A binder at this site had to cope with a surface of mixed chemistry, where exposed carboxylates lay among basic side chains, aromatic rings and stretches of open backbone. Burying a charged group costs hydration, so any gain from covering the nonpolar parts had to be weighed against finding partners for the polar ones. The target was a bacterial GCN5-like N-acetyltransferase, and the binder was an antibody Fv.

Target sequence: MPDMLVKLYDLPDNGALLERLRGEGITVKRAMTGDKQAIVDFVGHHFTDSWRNECETAFSPLPVHCYIAVKEGSVIGFACHDVVMKNFFGPTGVLDDYRGLGIGKALLLECLSAMRQNGYGYAIIGWVEDALPFYEKCVGAIAIPDSFPGVFRDMIKLG

Starting antibody: VH: QVQLQQPGAELVKPGASVKLSCKASGYTIIRGYMNWVKQRPGQGLEWIGNIDPEYDYTHYNEKFKNKATLTVDTSSSTAYMQLSSLTSDDSAVYYCANGPRDFTYWGQGTLVTVSA VL: DIVMTQAAPSVPVTPGESVSISCRSSKSLFRYRSPIKLYWFLQRPGQSPQLLIYRVSRRYSGVPDRFSGSGSGTAFTLRISRVEAEDVGVYYCLQEYDGIATFGAGTKLELK

Structure prediction before any mutation:
Amino acid sequence: MPDMLVKLYDLPDNGALLERLRGEGITVKRAMTGDKQAIVDFVGHHFTDSWRNECETAFSPLPVHCYIAVKEGSVIGFACHDVVMKNFFGPTGVLDDYRGLGIGKALLLECLSAMRQNGYGYAIIGWVEDALPFYEKCVGAIAIPDSFPGVFRDMIKLG
Amino acid sequence: QVQLQQPGAELVKPGASVKLSCKASGYTIIRGYMNWVKQRPGQGLEWIGNIDPEYDYTHYNEKFKNKATLTVDTSSSTAYMQLSSLTSDDSAVYYCANGPRDFTYWGQGTLVTVSA
Amino acid sequence: DIVMTQAAPSVPVTPGESVSISCRSSKSLFRYRSPIKLYWFLQRPGQSPQLLIYRVSRRYSGVPDRFSGSGSGTAFTLRISRVEAEDVGVYYCLQEYDGIATFGAGTKLELK
Repeated sequence: MPDMLVKLYDLPDNGALLERLRGEGITVKRAMTGDKQAIVDFVGHHFTDSWRNECETAFSPLPVHCYIAVKEGSVIGFACHDVVMKNFFGPTGVLDDYRGLGIGKALLLECLSAMRQNGYGYAIIGWVEDALPFYEKCVGAIAIPDSFPGVFRDMIKLG
Repeated sequence: QVQLQQPGAELVKPGASVKLSCKASGYTIIRGYMNWVKQRPGQGLEWIGNIDPEYDYTHYNEKFKNKATLTVDTSSSTAYMQLSSLTSDDSAVYYCANGPRDFTYWGQGTLVTVSA
Repeated sequence: DIVMTQAAPSVPVTPGESVSISCRSSKSLFRYRSPIKLYWFLQRPGQSPQLLIYRVSRRYSGVPDRFSGSGSGTAFTLRISRVEAEDVGVYYCLQEYDGIATFGAGTKLELK
């Protein structure tokens, strides 16, 4: 379960993927503060309380540190940045029925692009479990040796 | 209709190898990990390993890492498990399981019989 | 490797009774960043296993609401309220942690 490093200067373009998703009725966009409760409830309902807490934090700063995927007026995926710690990407999740369509990659790239525009040179993806191949393939992420539990060792609920 | 299609039976000789197939139909991509499971007659389920069909990333139960080799052909939506150096202990039903929650869809199983 | 223990190899039931099936892990399955990957399956005689519960407590589509899952840490339970004759078979728990999965030995639900 390592942390992973991303080189923000080597990000692939997201334009073609976003256009294809829009053609399928899926919009990827930065969350607006007015949608906070709906998005936070979505995360808590479909994922974990830990992710709900982190996602809620994304609505304190301006601009909002949360991106969402929407189909037919419903949230189907989300991704956050700078909520676990400064310079961290995550949490992120896509509804099971919408996996395999590139939504996770689109959300990832939108968040990382926003982080690059904020002046970061690198980003950290924290506590990567089963998704290590996804991050390697999508953004060339590199596992950080000896990073588990790393900065998360200071959490009172670890274990 | 989503299905994982496996051959019904394989009869093999001790010491040989066999390559079992698991073909997905009714959806255009294998979503989640493809898992392989062993069940000897009258026994419980035993997890062998899995493979991520998109990124070709594998995990093996330590017991099976020198017995089983998992591969996938995404163009044909077919996963494979090769079992090597077969013995009577390898006689079992072998299931594949896959889908959005990794164990959503199950094949009907392939009965492997290693003739003594 | 995490060992999953289903202490009861069989449980006799009368239709209409409620029953609980236990599964205990040798190590805490707590995960801060991800849902706990704990599953329950039913295998009826002569059939492939079928998914009942995933992520500890989530019913798979089409599974009757008389099936419920609960638990945390090292102790997990499948509850079947108002058991029906079609519920007989062997119930397995499965966990996955760091890409490695392990089954419990199974608990056979039998008619008295």

Every structure and every effect on binding described here was predicted by computation, and none was measured. Residues are numbered sequentially along each chain, without an antibody numbering scheme. Antibody residues are marked VH or VL, and all others belong to the target. Each design was made from the current lead, initially the starting antibody, and compared with it.

The first replacement was VH R31Q, in CDR-H1, where the arginine had rested against the target's Arg99 and hydrogen-bonded to its backbone. The design was a better predicted binder and became the current lead. VH Gln31 only grazed Asp97, Arg99 and Gly100, while VH Ile30 gained contact with Gly100. A neutral amide probably relieved the repulsion between two neighboring positive charges.

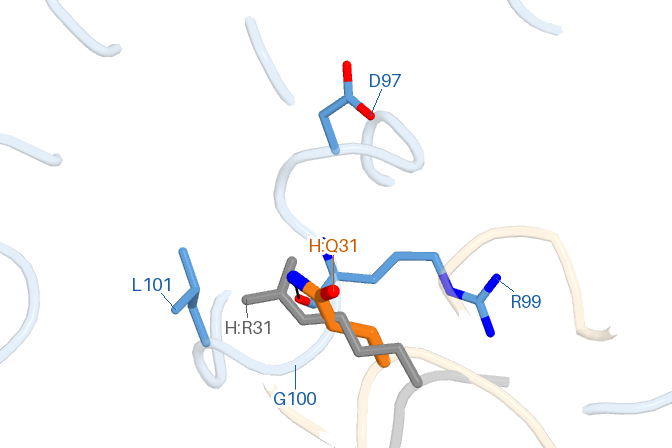
VH R31Q near target Asp97, Arg99 and Gly100, with the old side chain in gray, the new one in orange and target residues in blue. The close-ups each come from a single predicted structure, whose polar contacts are dashed; only those that persist from model to model count as bonds in the text.

VH Y55K replaced a CDR-H2 tyrosine that lay against Phe134, Lys137 and Cys138 and made a backbone hydrogen bond to Lys137. The modelled interaction got much weaker, and the antibody could no longer be placed reliably. Lysine presumably failed to cover this helical patch as a ring could, and it would have brought a positive charge close to Lys137.

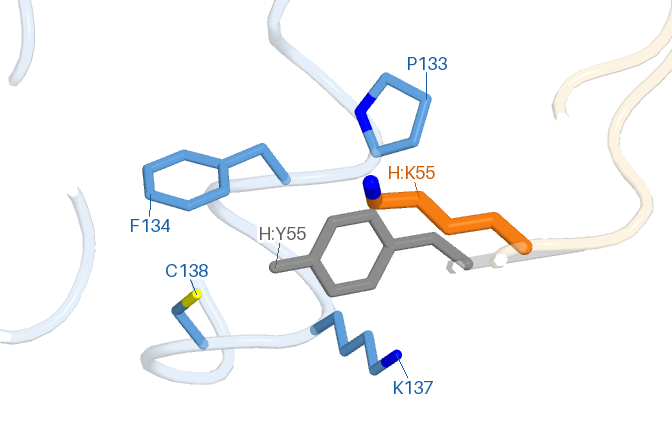
VH Y55K beside target Phe134, Lys137 and Cys138.

VH D52L/VL D98E changed a CDR-H2 aspartate with no consistent target contact and a CDR-L3 aspartate that touched Met1. The pair was disfavored by the calculation, and its binding geometry was uncertain. Leucine may have disturbed the loop, or the longer glutamate may have fitted poorly, but the effects could not be separated.

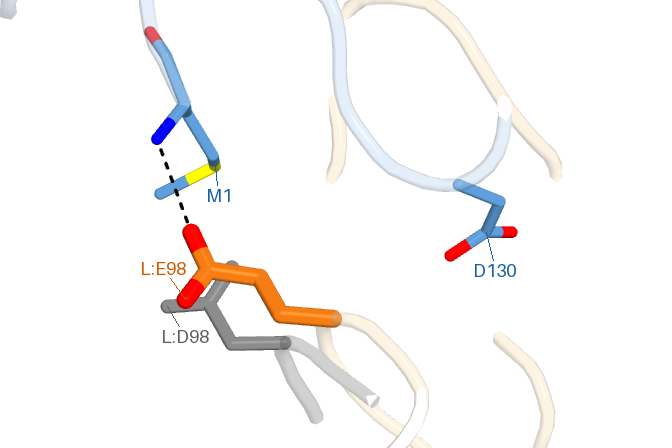
VL D98E with target Met1 and Asp130.

The next design combined VH G32D/Y57A/P100I with VL S34Y. VH Gly32 had brushed Arg99, VH Tyr57 had covered Pro133, and VL Ser34 had hydrogen-bonded to Glu129. VH Pro100 had leaned on Asp96, with a backbone hydrogen bond to Arg99. This design ranked far lower and gave no dependable complex. It removed a ring, enlarged small residues and altered backbone preferences all at once, so no single replacement could be blamed.

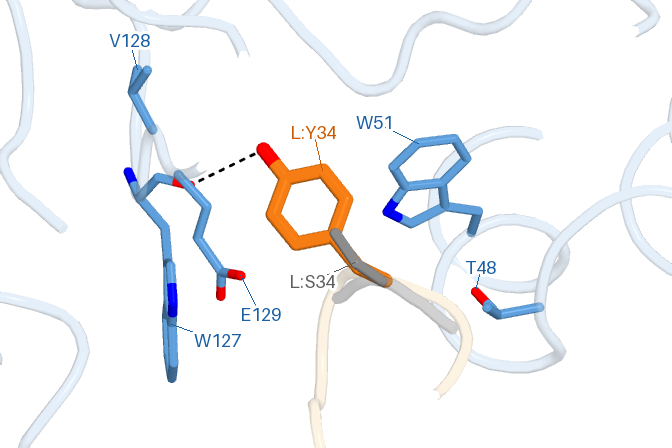
VL S34Y among target Thr48, Trp51, Trp127 and Glu129.

VL K37N replaced a CDR-L1 lysine that formed a salt bridge with Asp130. The result was a poorer predicted binder whose position on the target was unclear. Asparagine, shorter and neutral, probably left that carboxylate less well compensated, especially with the acidic VL Glu96 nearby.

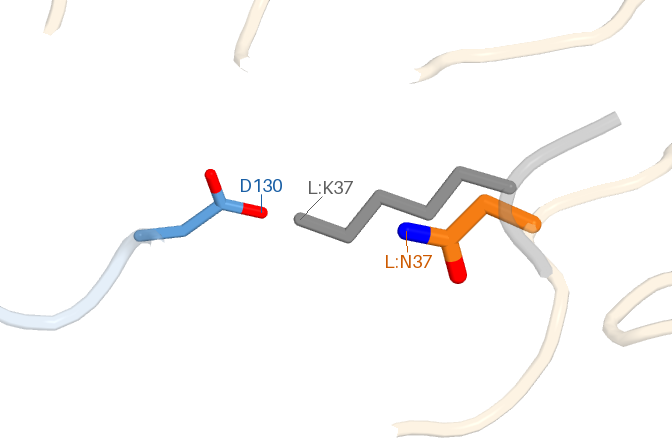
VL K37N and target Asp130.

VH Q31Y put an aromatic ring where glutamine had lightly touched Asp97, Arg99 and Gly100. The calculation strongly disfavored it and did not settle on a binding mode. Both arginine and glutamine had been accommodated here, which suggested that this target loop accepted a flexible polar chain more readily than a broad, rigid ring.

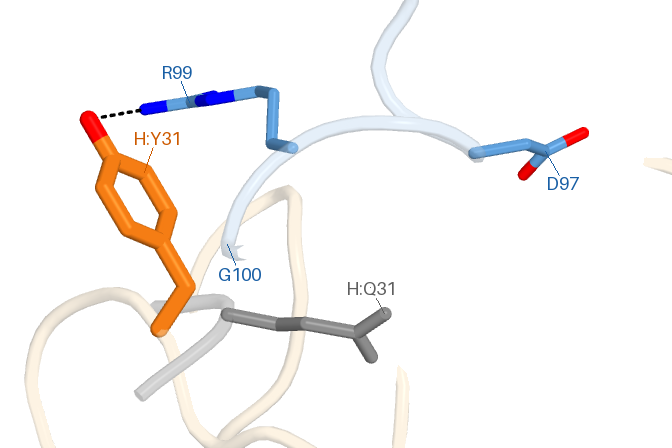
VH Q31Y facing target Asp97, Arg99 and Gly100.

VH D52P returned to the CDR-H2 aspartate that made no regular contact with the target. The modelled interaction became far weaker, with no trustworthy placement. Direct contacts did not explain this. Since the design with leucine here had also ranked lower, the aspartate may have supported the loop carrying VH Tyr55, and proline would additionally have restricted the backbone.

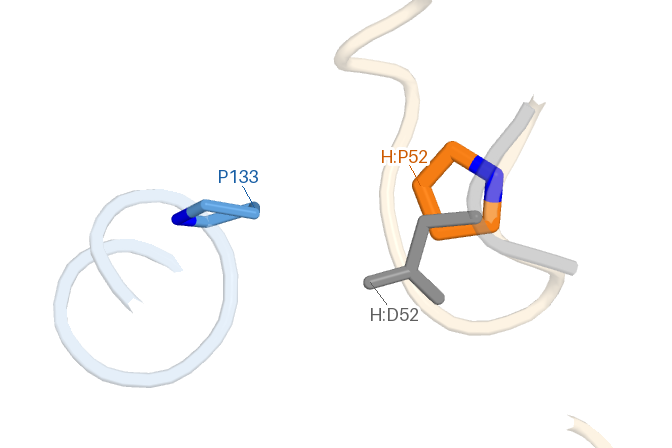
VH D52P near target Pro133, with the variant laid onto the earlier design's pose.

VH Q31Y/VL R55K again replaced the glutamine at the edge of Asp97, Arg99 and Gly100, along with a CDR-L2 arginine that paired with Asp96. The design was a much poorer predicted binder, and its orientation was unresolved. The tyrosine alone had already caused a large drop, so little could be learned about lysine at VL position 55.

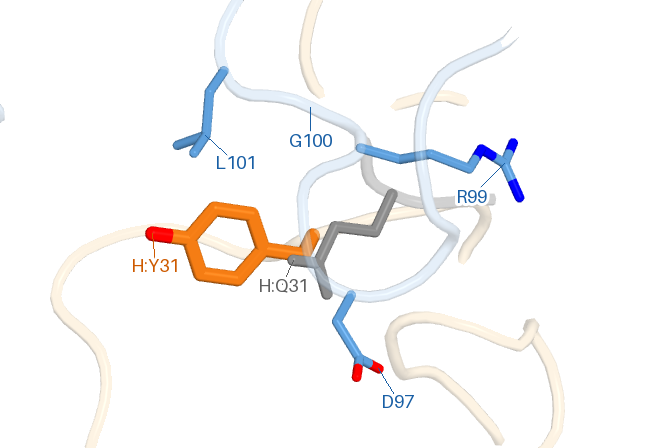
VH Q31Y, from the paired replacement, with target Asp97, Arg99, Gly100 and Leu101.

VH Y33K replaced a CDR-H1 tyrosine that just reached Asp130. This design ranked higher and became the current lead. The lysine also made only slight contact with Asp130, but opposite charges attract at a distance, which may have helped. Elsewhere, VL Phe30 met Leu158, VL Arg31 settled against Glu129 and VL Pro35 reached Phe47, while VH Tyr55 lost its backbone hydrogen bond to Lys137.

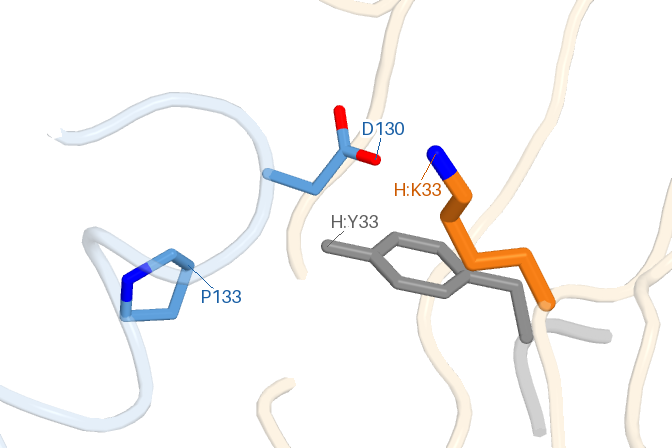
VH Y33K near target Asp130 and Pro133.

VH I30L exchanged one branched hydrocarbon for another at a position in marginal contact with Gly100. The calculation favored the design, and it was carried forward. Leucine touched Gly100 just as lightly, and the new contact was a distant one, between VL Arg33 and Trp51. The local contacts offered no clear explanation.

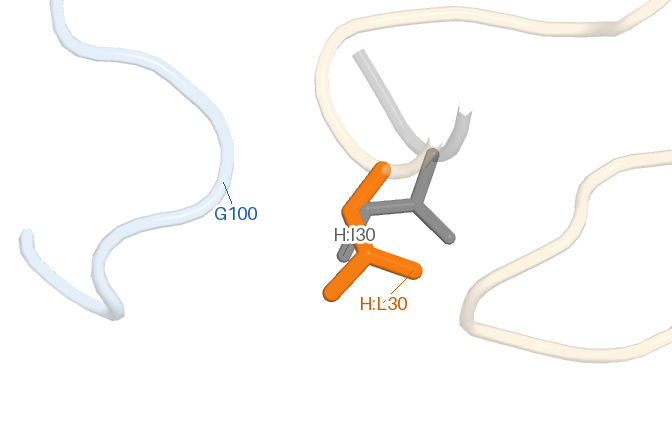
VH I30L beside target Gly100.

VH K33R/Y57F/T104D was then combined with VL S34T. In the current lead, neither VH Lys33 nor VH Thr104 of CDR-H3 held a steady target contact, while VH Tyr57 lay on Pro133 and VL Ser34 hydrogen-bonded to Glu129. The modelled interaction got stronger, and all four replacements were kept.

VH Arg33 now formed a salt bridge with Asp130, as VL Arg31 and VL Lys37 lost theirs. VH Phe57 still covered Pro133, and VH Asp104 stayed off the target. VL Thr34 kept the hydrogen bond and also pressed against Trp51 and Glu129. In addition, VH Tyr55 gained contact with Cys138, and VL Arg33 gained contact with Phe152 and a backbone hydrogen bond to Thr48. Arginine's reach and threonine's extra methyl group were plausible contributors, though neither was tested alone.

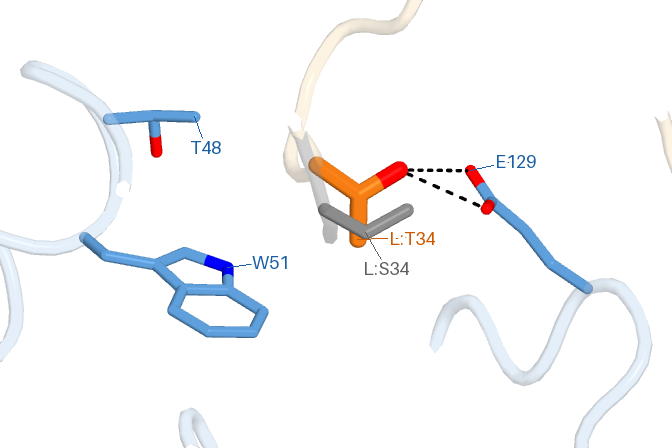
VL S34T with target Thr48, Trp51 and Glu129.

VL P35I replaced a CDR-L1 proline that sat against Phe47 and Thr48. Predicted binding was essentially unchanged, and the current lead stayed. Isoleucine retained only the contact with Phe47. New hydrogen bonds joined VL Thr34 to Trp127 and VL Arg55 to the backbone of His46, but VL Arg33 lost its bond to Thr48 and VL Thr34 left Trp51. These gains and losses apparently balanced.

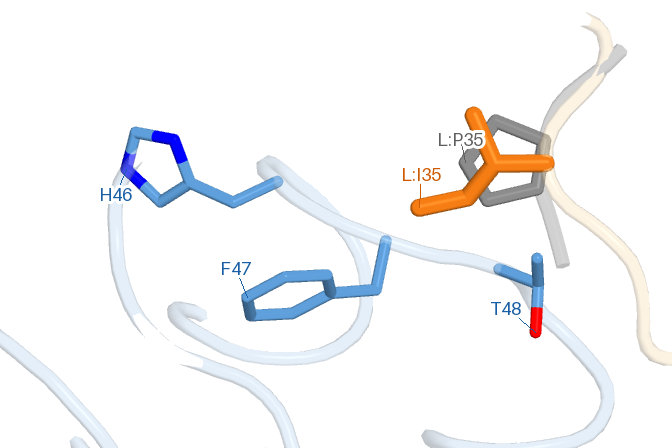
VL P35I next to target His46, Phe47 and Thr48.

VH F57V/P100R removed the ring on Pro133 together with the CDR-H3 proline, which contacted Asp96 and Asp97 and made a backbone hydrogen bond to Arg99. The design ranked far lower and had no reliable docking arrangement. Valine may have been too short, or the loop may have depended on proline's rigidity. Both designs that removed these two rings had fared badly, but neither distinguished their roles.

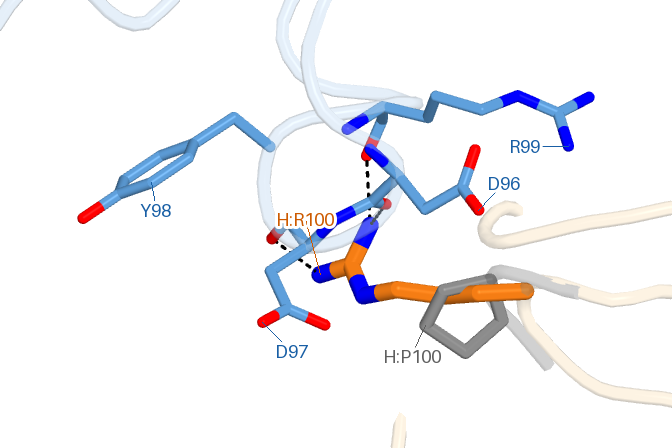
VH P100R with target Asp96, Asp97, Tyr98 and Arg99.

VL F30D/P35I changed a CDR-L1 phenylalanine that by now had no stable target contact, plus the proline against Phe47 and Thr48. The design ranked about level with the current lead and was not adopted. VL Asp30 made no steady contact, and VL Ile35 again touched Phe47, with the same losses at Thr48 and Trp51. VL Tyr32 gained hydrogen bonds to Glu54 and Trp127 and contact with Phe152. The ring at VL position 30 seemed dispensable.

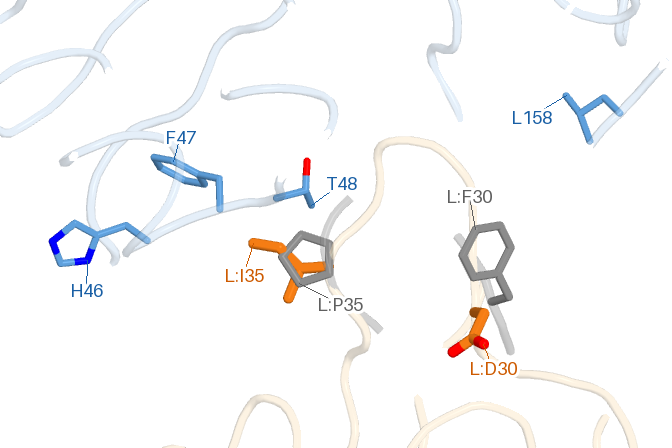
VL F30D/P35I with target Phe47, Thr48 and Leu158.

VL G99F added a large side chain in CDR-L3, where glycine had hydrogen-bonded through its backbone to Asp130. The design was a poorer predicted binder. The ring lay against Asp130 and that hydrogen bond disappeared. VL Lys37 regained its salt bridge to Asp130, but VH Arg33 lost its own, VH Leu30 left Gly100, and VH Tyr55 lacked its backbone bond to Lys137. The added bulk probably crowded the carboxylate and displaced VH.

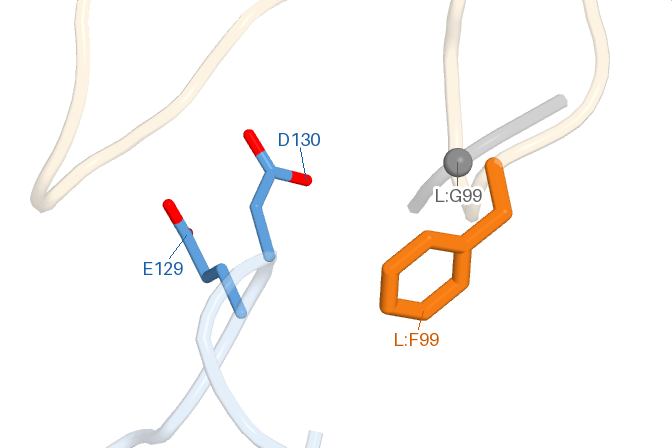
VL G99F beside target Glu129 and Asp130.

VL F30D/R31L replaced the phenylalanine that had no steady contact and the adjacent arginine, which formed a salt bridge with Glu129. The design was favored by the calculation and became the current lead. VL Asp30 remained off the target, and VL Leu31 skimmed Met1, Trp127 and Glu129. VL Lys37 recovered its salt bridge to Asp130, VL Asp98 hydrogen-bonded to the backbone of Asp130, and VL Arg33 gained contact with Met155 while easing away from Trp51.

Because F30D had made no evident difference alongside P35I, R31L was the likelier cause, although it was never isolated. An exposed salt bridge can be worth little, and lowering the charge of this basic loop may have let it settle better.

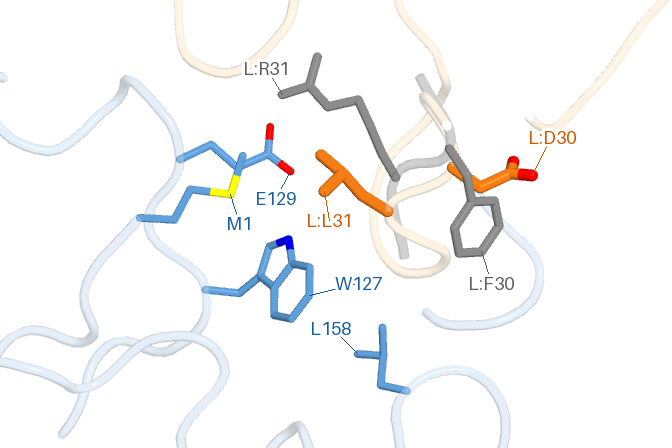
VL F30D/R31L with target Met1, Trp127, Glu129 and Leu158.

VL Y97W enlarged a CDR-L3 aromatic residue that rested on Met1. The modelled interaction stayed about the same, and the current lead was retained. Tryptophan also rested on Met1, so the larger ring apparently found nothing more to cover.

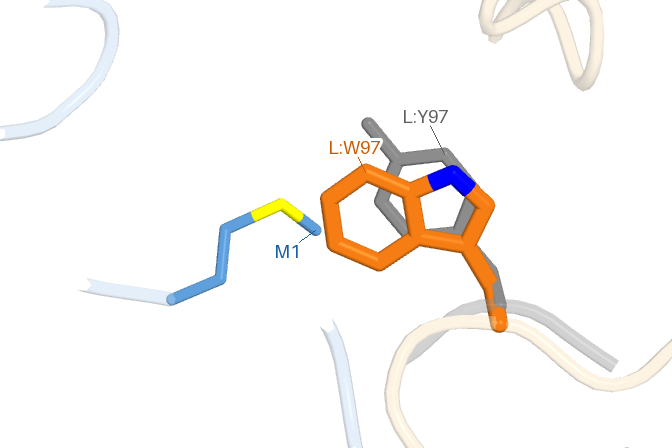
VL Y97W against target Met1.

The best design overall carried VH I30L/R31Q/Y33R/Y57F/T104D and VL F30D/R31L/S34T. It was a far better predicted binder than the starting antibody, and its interface was modelled with confidence.

Final antibody: VH: QVQLQQPGAELVKPGASVKLSCKASGYTILQGRMNWVKQRPGQGLEWIGNIDPEYDFTHYNEKFKNKATLTVDTSSSTAYMQLSSLTSDDSAVYYCANGPRDFDYWGQGTLVTVSA VL: DIVMTQAAPSVPVTPGESVSISCRSSKSLDLYRTPIKLYWFLQRPGQSPQLLIYRVSRRYSGVPDRFSGSGSGTAFTLRISRVEAEDVGVYYCLQEYDGIATFGAGTKLELK

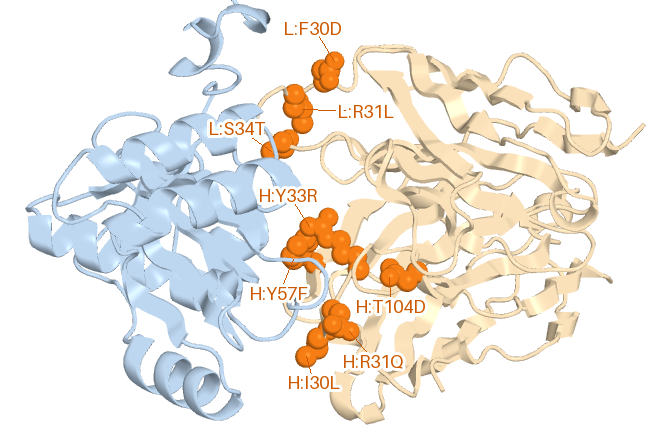
The whole final complex, with the target in pale blue, the antibody in pale orange and side chains that differ from the start as orange spheres.

The predictions favored well-placed positive charges facing the target's carboxylates. VH Arg33 and VL Lys37 paired with Asp130, VH Arg101 and VL Arg55 with Asp96, and VL Arg33 with Glu54, although several of these pairings were never tested individually. Beside the target's Arg99, a neutral, flexible glutamine was preferred at VH position 31, where it ultimately hydrogen-bonded to the backbone of Asp97. Near Glu129, the favored designs kept a small hydroxyl side chain at VL position 34, while the arginine at VL position 31 could be given up.

On the helix running from Pro133 to Cys138, the calculations favored aromatic rings at VH position 55 and probably at VH position 57. VH Asp52 appeared worth keeping, as did VH Pro100 on less direct evidence. VL positions 30, 35 and 97 tolerated the alternatives tried. The changes to avoid, as predicted, were a ring at VH position 31, lysine at VH position 55, proline at VH position 52, loss of the charge at VL position 37, and bulk in place of VL Gly99.